# Substitutions in a minibinder against Shigella boydii protein Ves

The target is protein Ves from Shigella boydii serotype 18: MEYFDMRKMSVNLWRNAAGETREICTFPPAKRDFYWRASIASIAANGEFSLFPGMERIVTLLEGGEMLLESADRFNHTLKPLQPFAFAADQVVKAKLTEGQMSMDFNIMTRLDVCKAKVRIAERTFTTFGSRGGVVFVINGAWQLGDKLLTTDQGACWFDGRHTLRLLQPQGKLLFSEINWLAGHSPDQVQ

The starting design is a 64-residue minibinder: METEEELLEEIRRRWNKLKESIGSLRSRKKFFLKESKELQKRQKEFVKRFPDSENAKEFNSLEI

This is the structural model for those sequences.
């Protein structure tokens, strides 16, 4: 279990100065190639998403301006707040920002033949299934995870185990990315 | 007078200034947008003046 606070994380400023990335975690952390990765990106200019052959990307707008995502003849999609959108990461996808605004996005990438992510916004207490990876990021409210209190811009990631996210106040929103292993794969077998 | 090396040093200085300005999106958004725009302007000038430079390829990237 690794806890994080977006406000305290190191940033990777992009060479083209168009944005920055905060890496949350990868699995496995000791290997060159990951099976899945979670990050938060802040995007300040139009551009094209990096290509990752063999992977799926799910993007969720956390804050800032809406983005128009375009992939030639495949789709033309407006990324709206807290509405996850999935696309194959080997596709050229252009992002067009709302003029004069930045967009902050949660990203989860998974290797297509190994695992699959599902991203949702939780508004109630929930318990996870064992043998699944997970990432949680608090949008608002107070959320208890074990003996840890998580509030806005805080979160946690894990690679297995059963975890309960308890909402302590009448209202709150939390991004939950759940990672399921496909048949013939598991975190214990990929070590 | 502005040589390739002098322009590259300015780009590096602006990049470091922006990198060192760590904070929340809300608290530094205006600063980031302004500084990113100025840095990109200088990067585009570098690409125009020194198109064969290794650095020109990186500055001209549209990757996000």

The site spans strands and loops of Ves. The binder's first helix lies against target Leu13, its second runs from target Glu63 and Met102 to Ala17, and its third meets target Arg15. The binder's C-terminal tail pairs with the target backbone at Glu48 and Ser50. All structures and binding outcomes here come from a predictive model, not from experiment. Each round modifies the baseline, meaning the best design so far.

Round 1. Valine in place of binder Arg28 gives a predicted loss and is not kept. The arginine, on the second helix, forms a salt bridge with target Glu20, whereas valine finds no stable partner and the binder shifts position. The bridge may be worth more than any repulsion from nearby target Arg22 costs.

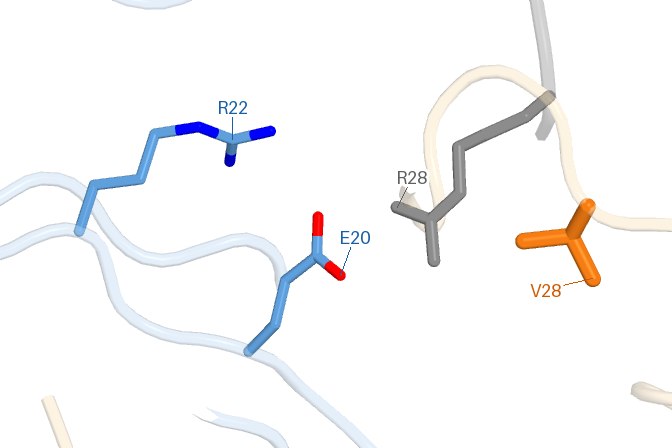
Valine (orange) in place of binder Arg28 (gray), with target Glu20 and Arg22 in blue. Throughout, dashed lines are the polar contacts of just the one model drawn; only those that persist from model to model count as bonds in the text.

Round 2. Proline in place of binder Leu25, with asparagine in place of Leu62, is computed to be favorable, and both enter the baseline. Near the start of the second helix, position 25 trades target Met102 for Met6, Arg22 and Met104. In the tail, position 62 keeps its backbone hydrogen bond to target Glu48. The contacts change more at proline, but neither substitution is tested alone.

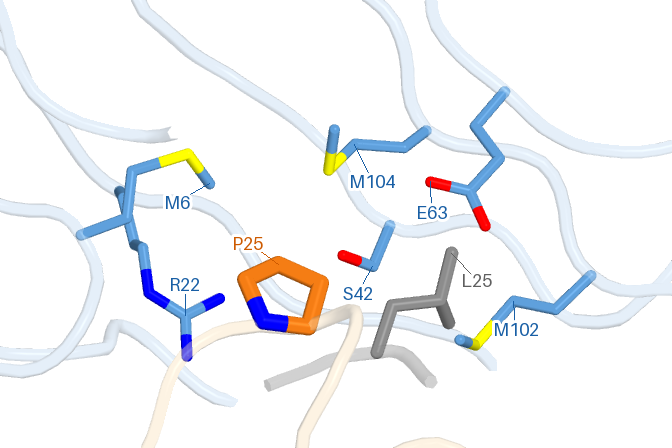
Proline in place of binder Leu25, with target Met6, Arg22, Met102 and Met104.

Round 3. Valine in place of binder Leu18 and alanine in place of Arg26 are strongly disfavored by the calculation. In the baseline, Leu18 rests on target Leu13, and Arg26 forms salt bridges with target Glu63 and Asp153. The variant cannot be placed reliably on Ves, so its contacts are unknown. Shortening either side chain could be responsible.

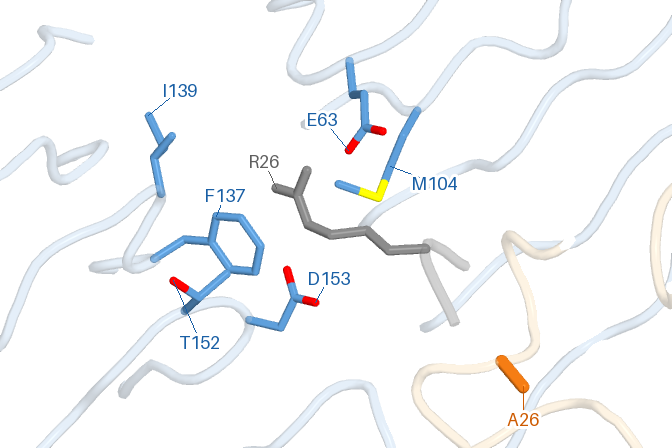
Alanine in place of binder Arg26, overlaid on the earlier pose, with target Glu63, Met104 and Asp153.

Round 4. Aspartate in place of binder Pro25 is computed to be about neutral, and proline stays. Aspartate gives up the packing on target Met6, Arg22 and Met104. New contacts elsewhere may compensate, including a salt bridge from binder Lys29 to target Glu63.

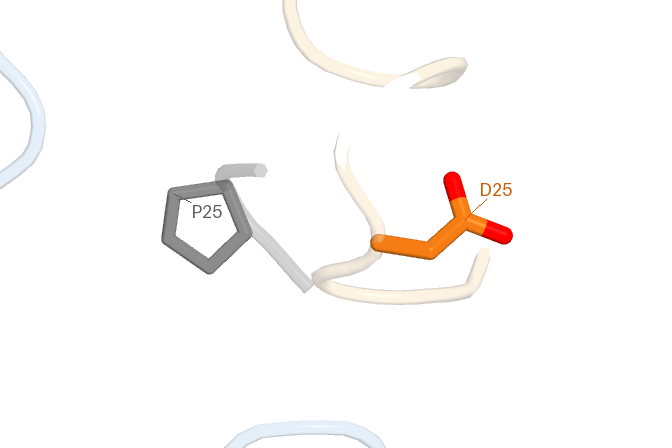
Aspartate in place of binder Pro25, with the earlier binder overlaid on the new pose.

Round 5. Phenylalanine in place of binder Gln40, together with serine in place of Glu58, produces a large predicted loss. Gln40 hydrogen-bonds to the backbone of target Ala17, which a phenyl ring cannot do, and Glu58 lies against target Arg15, which the short serine scarcely reaches. The tail also loses hydrogen bonds to target Asn16, Glu48 and Ser50. The share due to each substitution is unresolved.

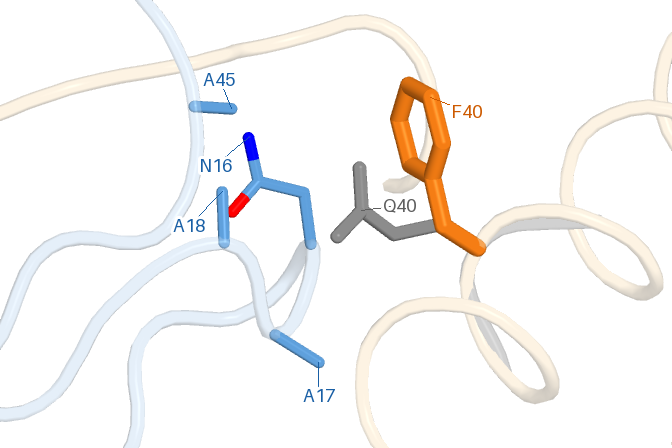
Phenylalanine in place of binder Gln40, with target Asn16, Ala17, Ala18 and Ala45.

Round 6. Phenylalanine in place of binder Pro25 yields a predicted gain and is carried forward. The ring leaves target Met6 and Arg22 and settles against Ser42, Glu63, Gly64 and the strand from Met102 to Met104. A broad aromatic side chain probably covers this patch more fully than proline can.

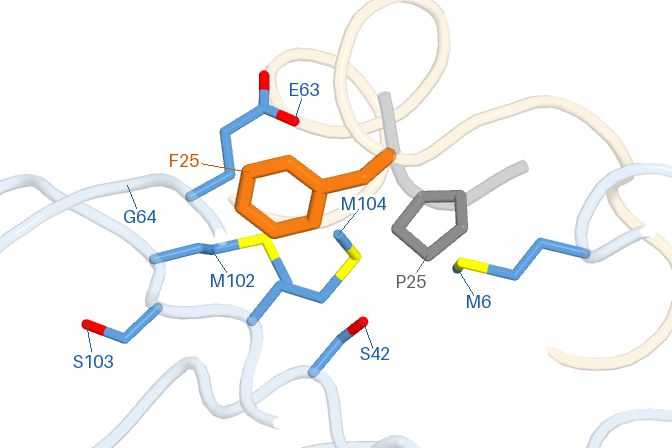
Phenylalanine in place of binder Pro25, with target Ser42, Glu63, Gly64 and Met102 to Met104.

Round 7. Asparagine in place of binder Phe25 is computed to be unfavorable. The smaller, polar side chain only grazes target Met6 and vacates the surface that the ring covers. This supports the inference that nonpolar packing underlies the advantage of phenylalanine, which remains in the baseline.

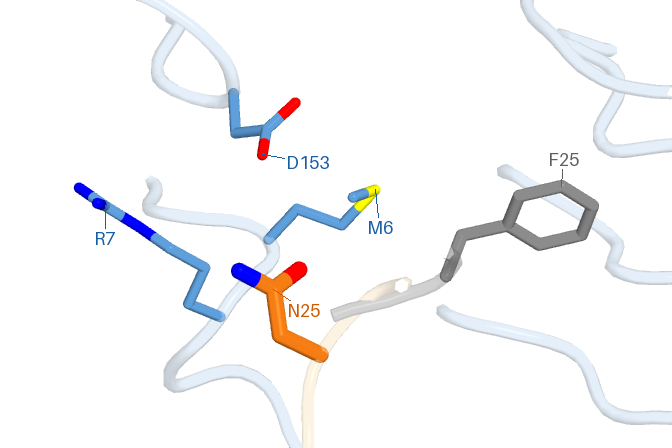
Asparagine in place of binder Phe25, with the earlier binder overlaid on the new pose beside target Met6, Arg7 and Asp153.

Round 8. Glutamate in place of binder Ser61 and aspartate in place of binder Glu63 are disfavored by the calculation. Both tail positions keep their backbone hydrogen bonds to target Asn16. Aspartate, one methylene shorter, loses the hydrogen bond and packing with target Ser50. That may explain the result, although the added charge at position 61 could also contribute.

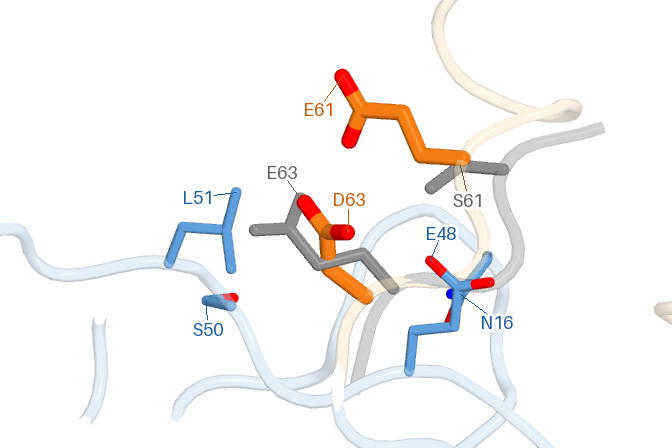
Glutamate and aspartate in place of binder Ser61 and Glu63, with target Asn16, Glu48, Ser50 and Leu51.

Round 9. With glycine in place of binder Arg28 and proline in place of binder Glu63, the result is a predicted loss. The salt bridge to target Glu20 disappears again, and proline touches target Trp14 but forfeits the hydrogen bonds to Asn16 and Ser50. Binder Phe25 also loses some packing. Glycine tends to loosen helices and proline lacks a backbone amide hydrogen, so either could be costly.

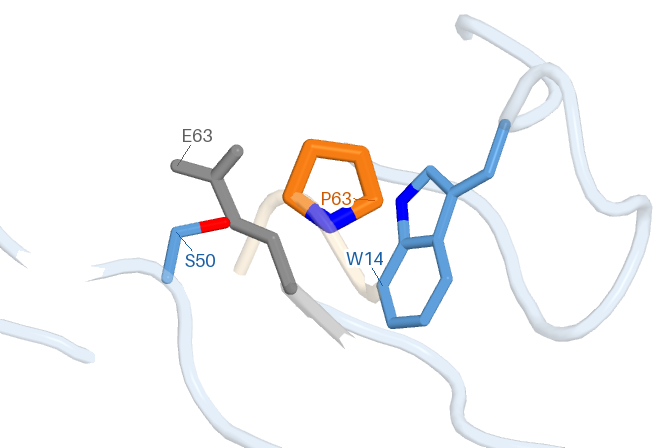
Proline in place of binder Glu63, with the earlier binder overlaid on the new pose beside target Trp14 and Ser50.

Round 10. Lysine in place of binder Glu58 is computed to be unfavorable. This third-helix position still lies against target Arg15, but a salt bridge becomes a pair of neighboring positive charges. The charge reversal is the likely cause.

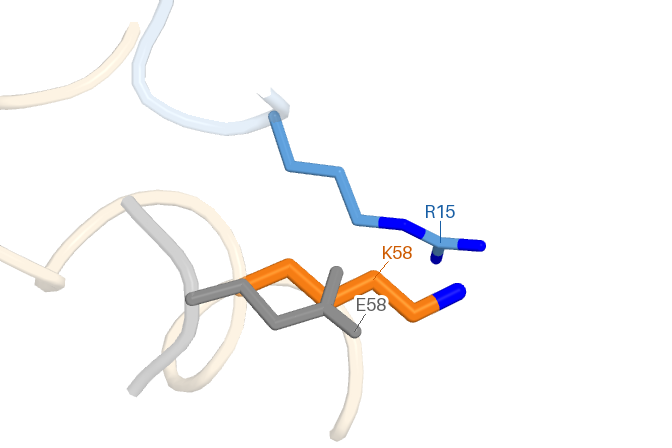
Lysine in place of binder Glu58, with target Arg15.

Round 11. Leucine in place of binder Lys19, with lysine in place of Phe32, brings a predicted loss. Position 19 touches target Leu13 either way. Phe32 spreads across target Leu13, Gly19, Glu20, Ala44 and Met102, while lysine keeps Met102 and forms a salt bridge with Glu20 as binder Arg28 loses its own. The variant appears to sacrifice aromatic packing merely to exchange one bridge for another.

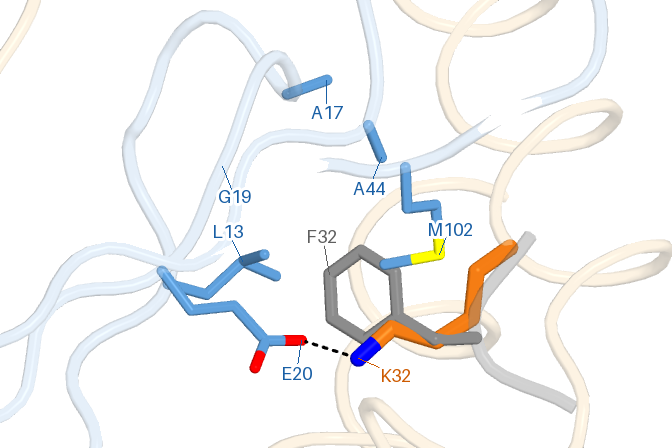
Lysine in place of binder Phe32, with target Leu13, Gly19, Glu20, Ala44 and Met102.

Round 12. Arginine in place of binder Trp15 and glutamine in place of Ser61 are favored by the calculation and join the baseline. On the first helix, arginine preserves the packing on target Leu13 and adds hydrogen bonds to the backbone of target Leu13, Trp14 and Arg15. Its guanidinium group is well suited to exposed carbonyl oxygens. Glutamine adds packing against target Arg15, so both may contribute.

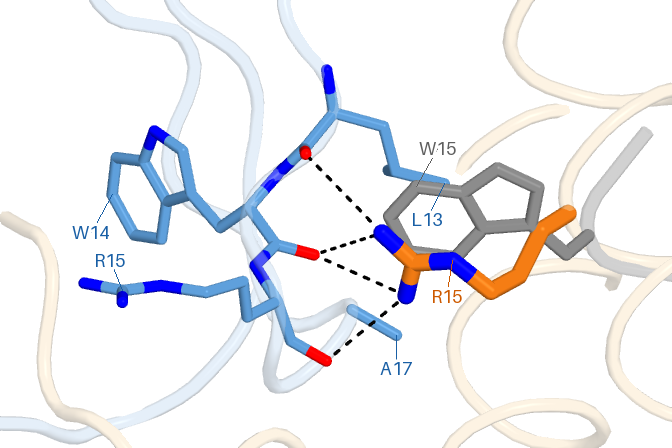
Arginine in place of binder Trp15, with target Leu13, Trp14, Arg15 and Ala17.

Round 13. Proline in place of binder Phe25, combined with histidine in place of Ile64, gives a predicted loss. Proline returns to target Met6, Arg22 and Met104, reversing round 6. At the C-terminus, histidine retains target Trp14, Ile43 and Phe49 and gains a hydrogen bond to Asp105, but loses Gly47 and Glu48. Removing phenylalanine could suffice to explain the outcome, leaving the effect of histidine uncertain.

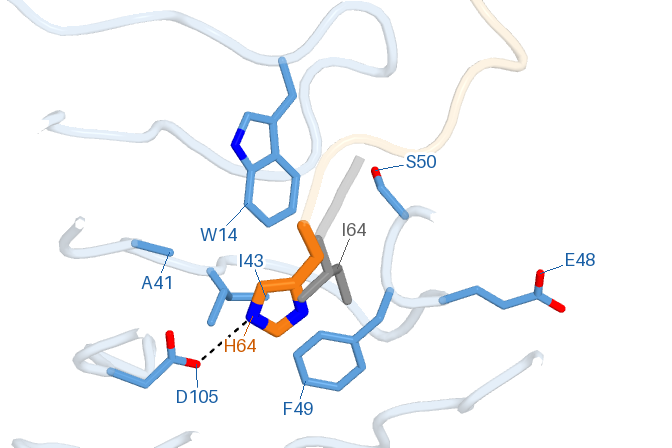
Histidine in place of binder Ile64, with target Trp14, Ile43, Phe49 and Asp105.

Round 14. Threonine in place of binder Phe25 and tyrosine in place of Asn62 are computed to be highly unfavorable. Threonine abandons the ring's patch for target Glu20. Tyrosine packs widely, including on target Trp14, Ile43 and Phe49, which binder Ile64 covers in the baseline. The binder shifts and loses contacts from both its first and second helices, suggesting that rich local packing does not offset disruption elsewhere.

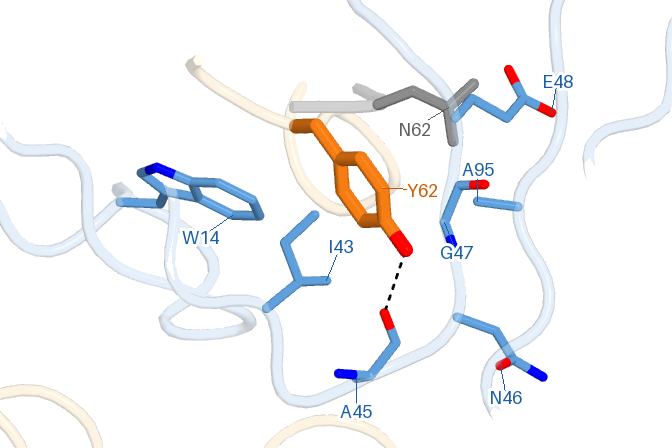
Tyrosine in place of binder Asn62, with the earlier binder overlaid on the new pose beside target Trp14, Ile43, Gly47 and Glu48.

Round 15. Tryptophan in place of binder Glu58, with aspartate in place of binder Glu63, produces a predicted gain, and both are kept. Tryptophan replaces a salt bridge to target Arg15 with packing, plausibly a cation–π interaction. Aspartate preserves the contacts of glutamate, including its own bridge to that arginine. Unlike in round 8, position 63 has no hydrogen bond to target Ser50 to lose, which may make shortening it tolerable.

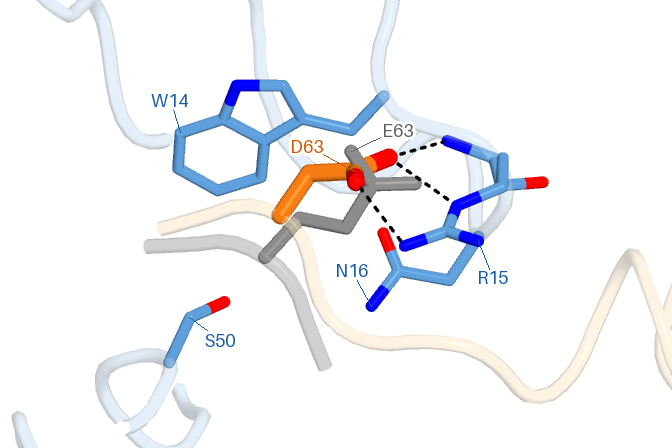
Aspartate in place of binder Glu63, with target Trp14, Arg15, Asn16 and Ser50.

Round 16. Valine in place of binder Ser36 and proline in place of Glu54 are disfavored by the calculation. Valine touches target Ala44 but cannot reproduce the serine's hydrogen bond to the backbone of target Ala17. Position 54 makes no lasting contact in either form, so any effect of proline may be indirect, through the third helix.

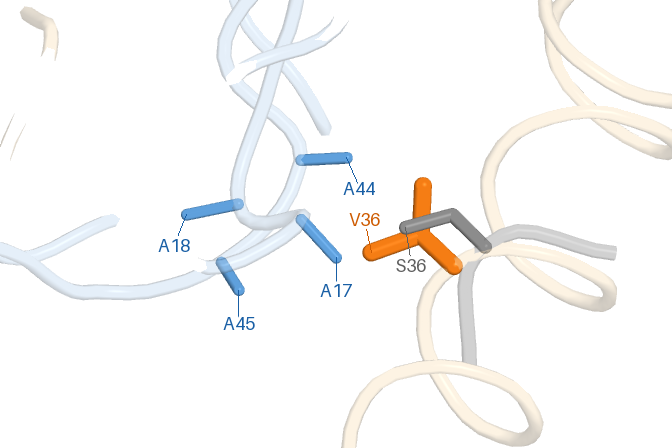
Valine in place of binder Ser36, with target Ala17, Ala18, Ala44 and Ala45.

Round 17. Valine in place of binder Ile22 and arginine in place of Gln43 lead to a large predicted loss. Loop position 22 only brushes target Arg7 in both designs. On the second helix, Gln43 hydrogen-bonds to the backbone of target Arg15, whereas arginine simply rests on target Asn16. That bond may matter, but the contacts do not fully explain the size of the loss.

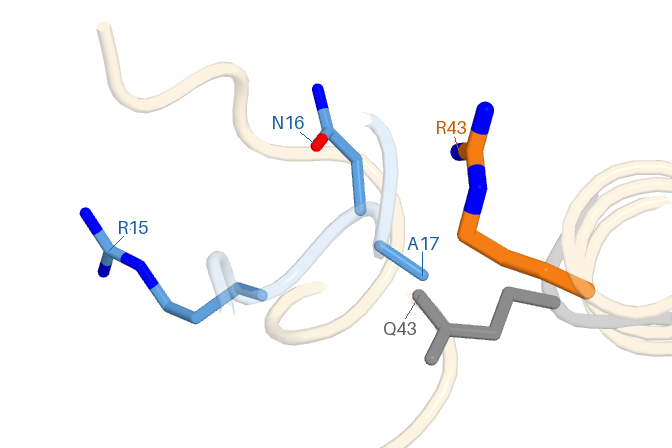
Arginine in place of binder Gln43, with target Arg15, Asn16 and Ala17.

The best design overall is the baseline set in round 15: METEEELLEEIRRRRNKLKESIGSFRSRKKFFLKESKELQKRQKEFVKRFPDSENAKWFNQNDI

It differs from the start by binder Arg15, Phe25, Trp58, Gln61, Asn62 and Asp63. Together these give a large predicted gain, and the interface is modelled with confidence.

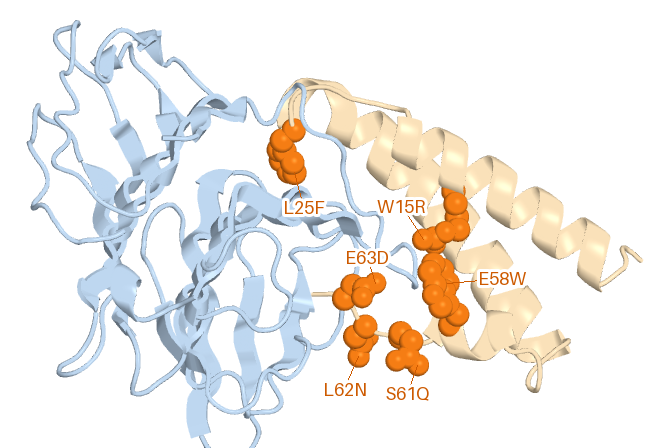
The final complex, with Ves in pale blue, the binder in pale orange and side chains that differ from the start as orange spheres.

Against Ves, the predictions favor aromatic packing from the binder's second helix, with Phe25 on the patch around target Met102 to Met104 and Phe32 between target Leu13, Ala44 and Met102. Beside these, they favor arginines at binder positions 26 and 28, facing target Glu63 and Glu20. Single substitutions support Phe25 and Arg28, while most other preferences are inferred from pairs.

Along the target loop from Leu13 to Ala17, the favored design offers hydrogen-bonding side chains to the backbone, from binder Arg15, Ser36 and Gln43. It surrounds target Arg15 with aromatic Trp58, polar Gln61 and acidic Asp63. Binder Leu18 and Ile64 supply nonpolar contact with target Leu13 and with Trp14 and Phe49, respectively, and the tail pairs with the backbone of target Ser50.

The predictions disfavor lysine at binder position 58, smaller or polar replacements for the two phenylalanines, and removal of the second helix's salt bridges or its hydrogen bonds to the target loop. They also suggest avoiding added bulk in the tail when it comes with a displacement of the helices.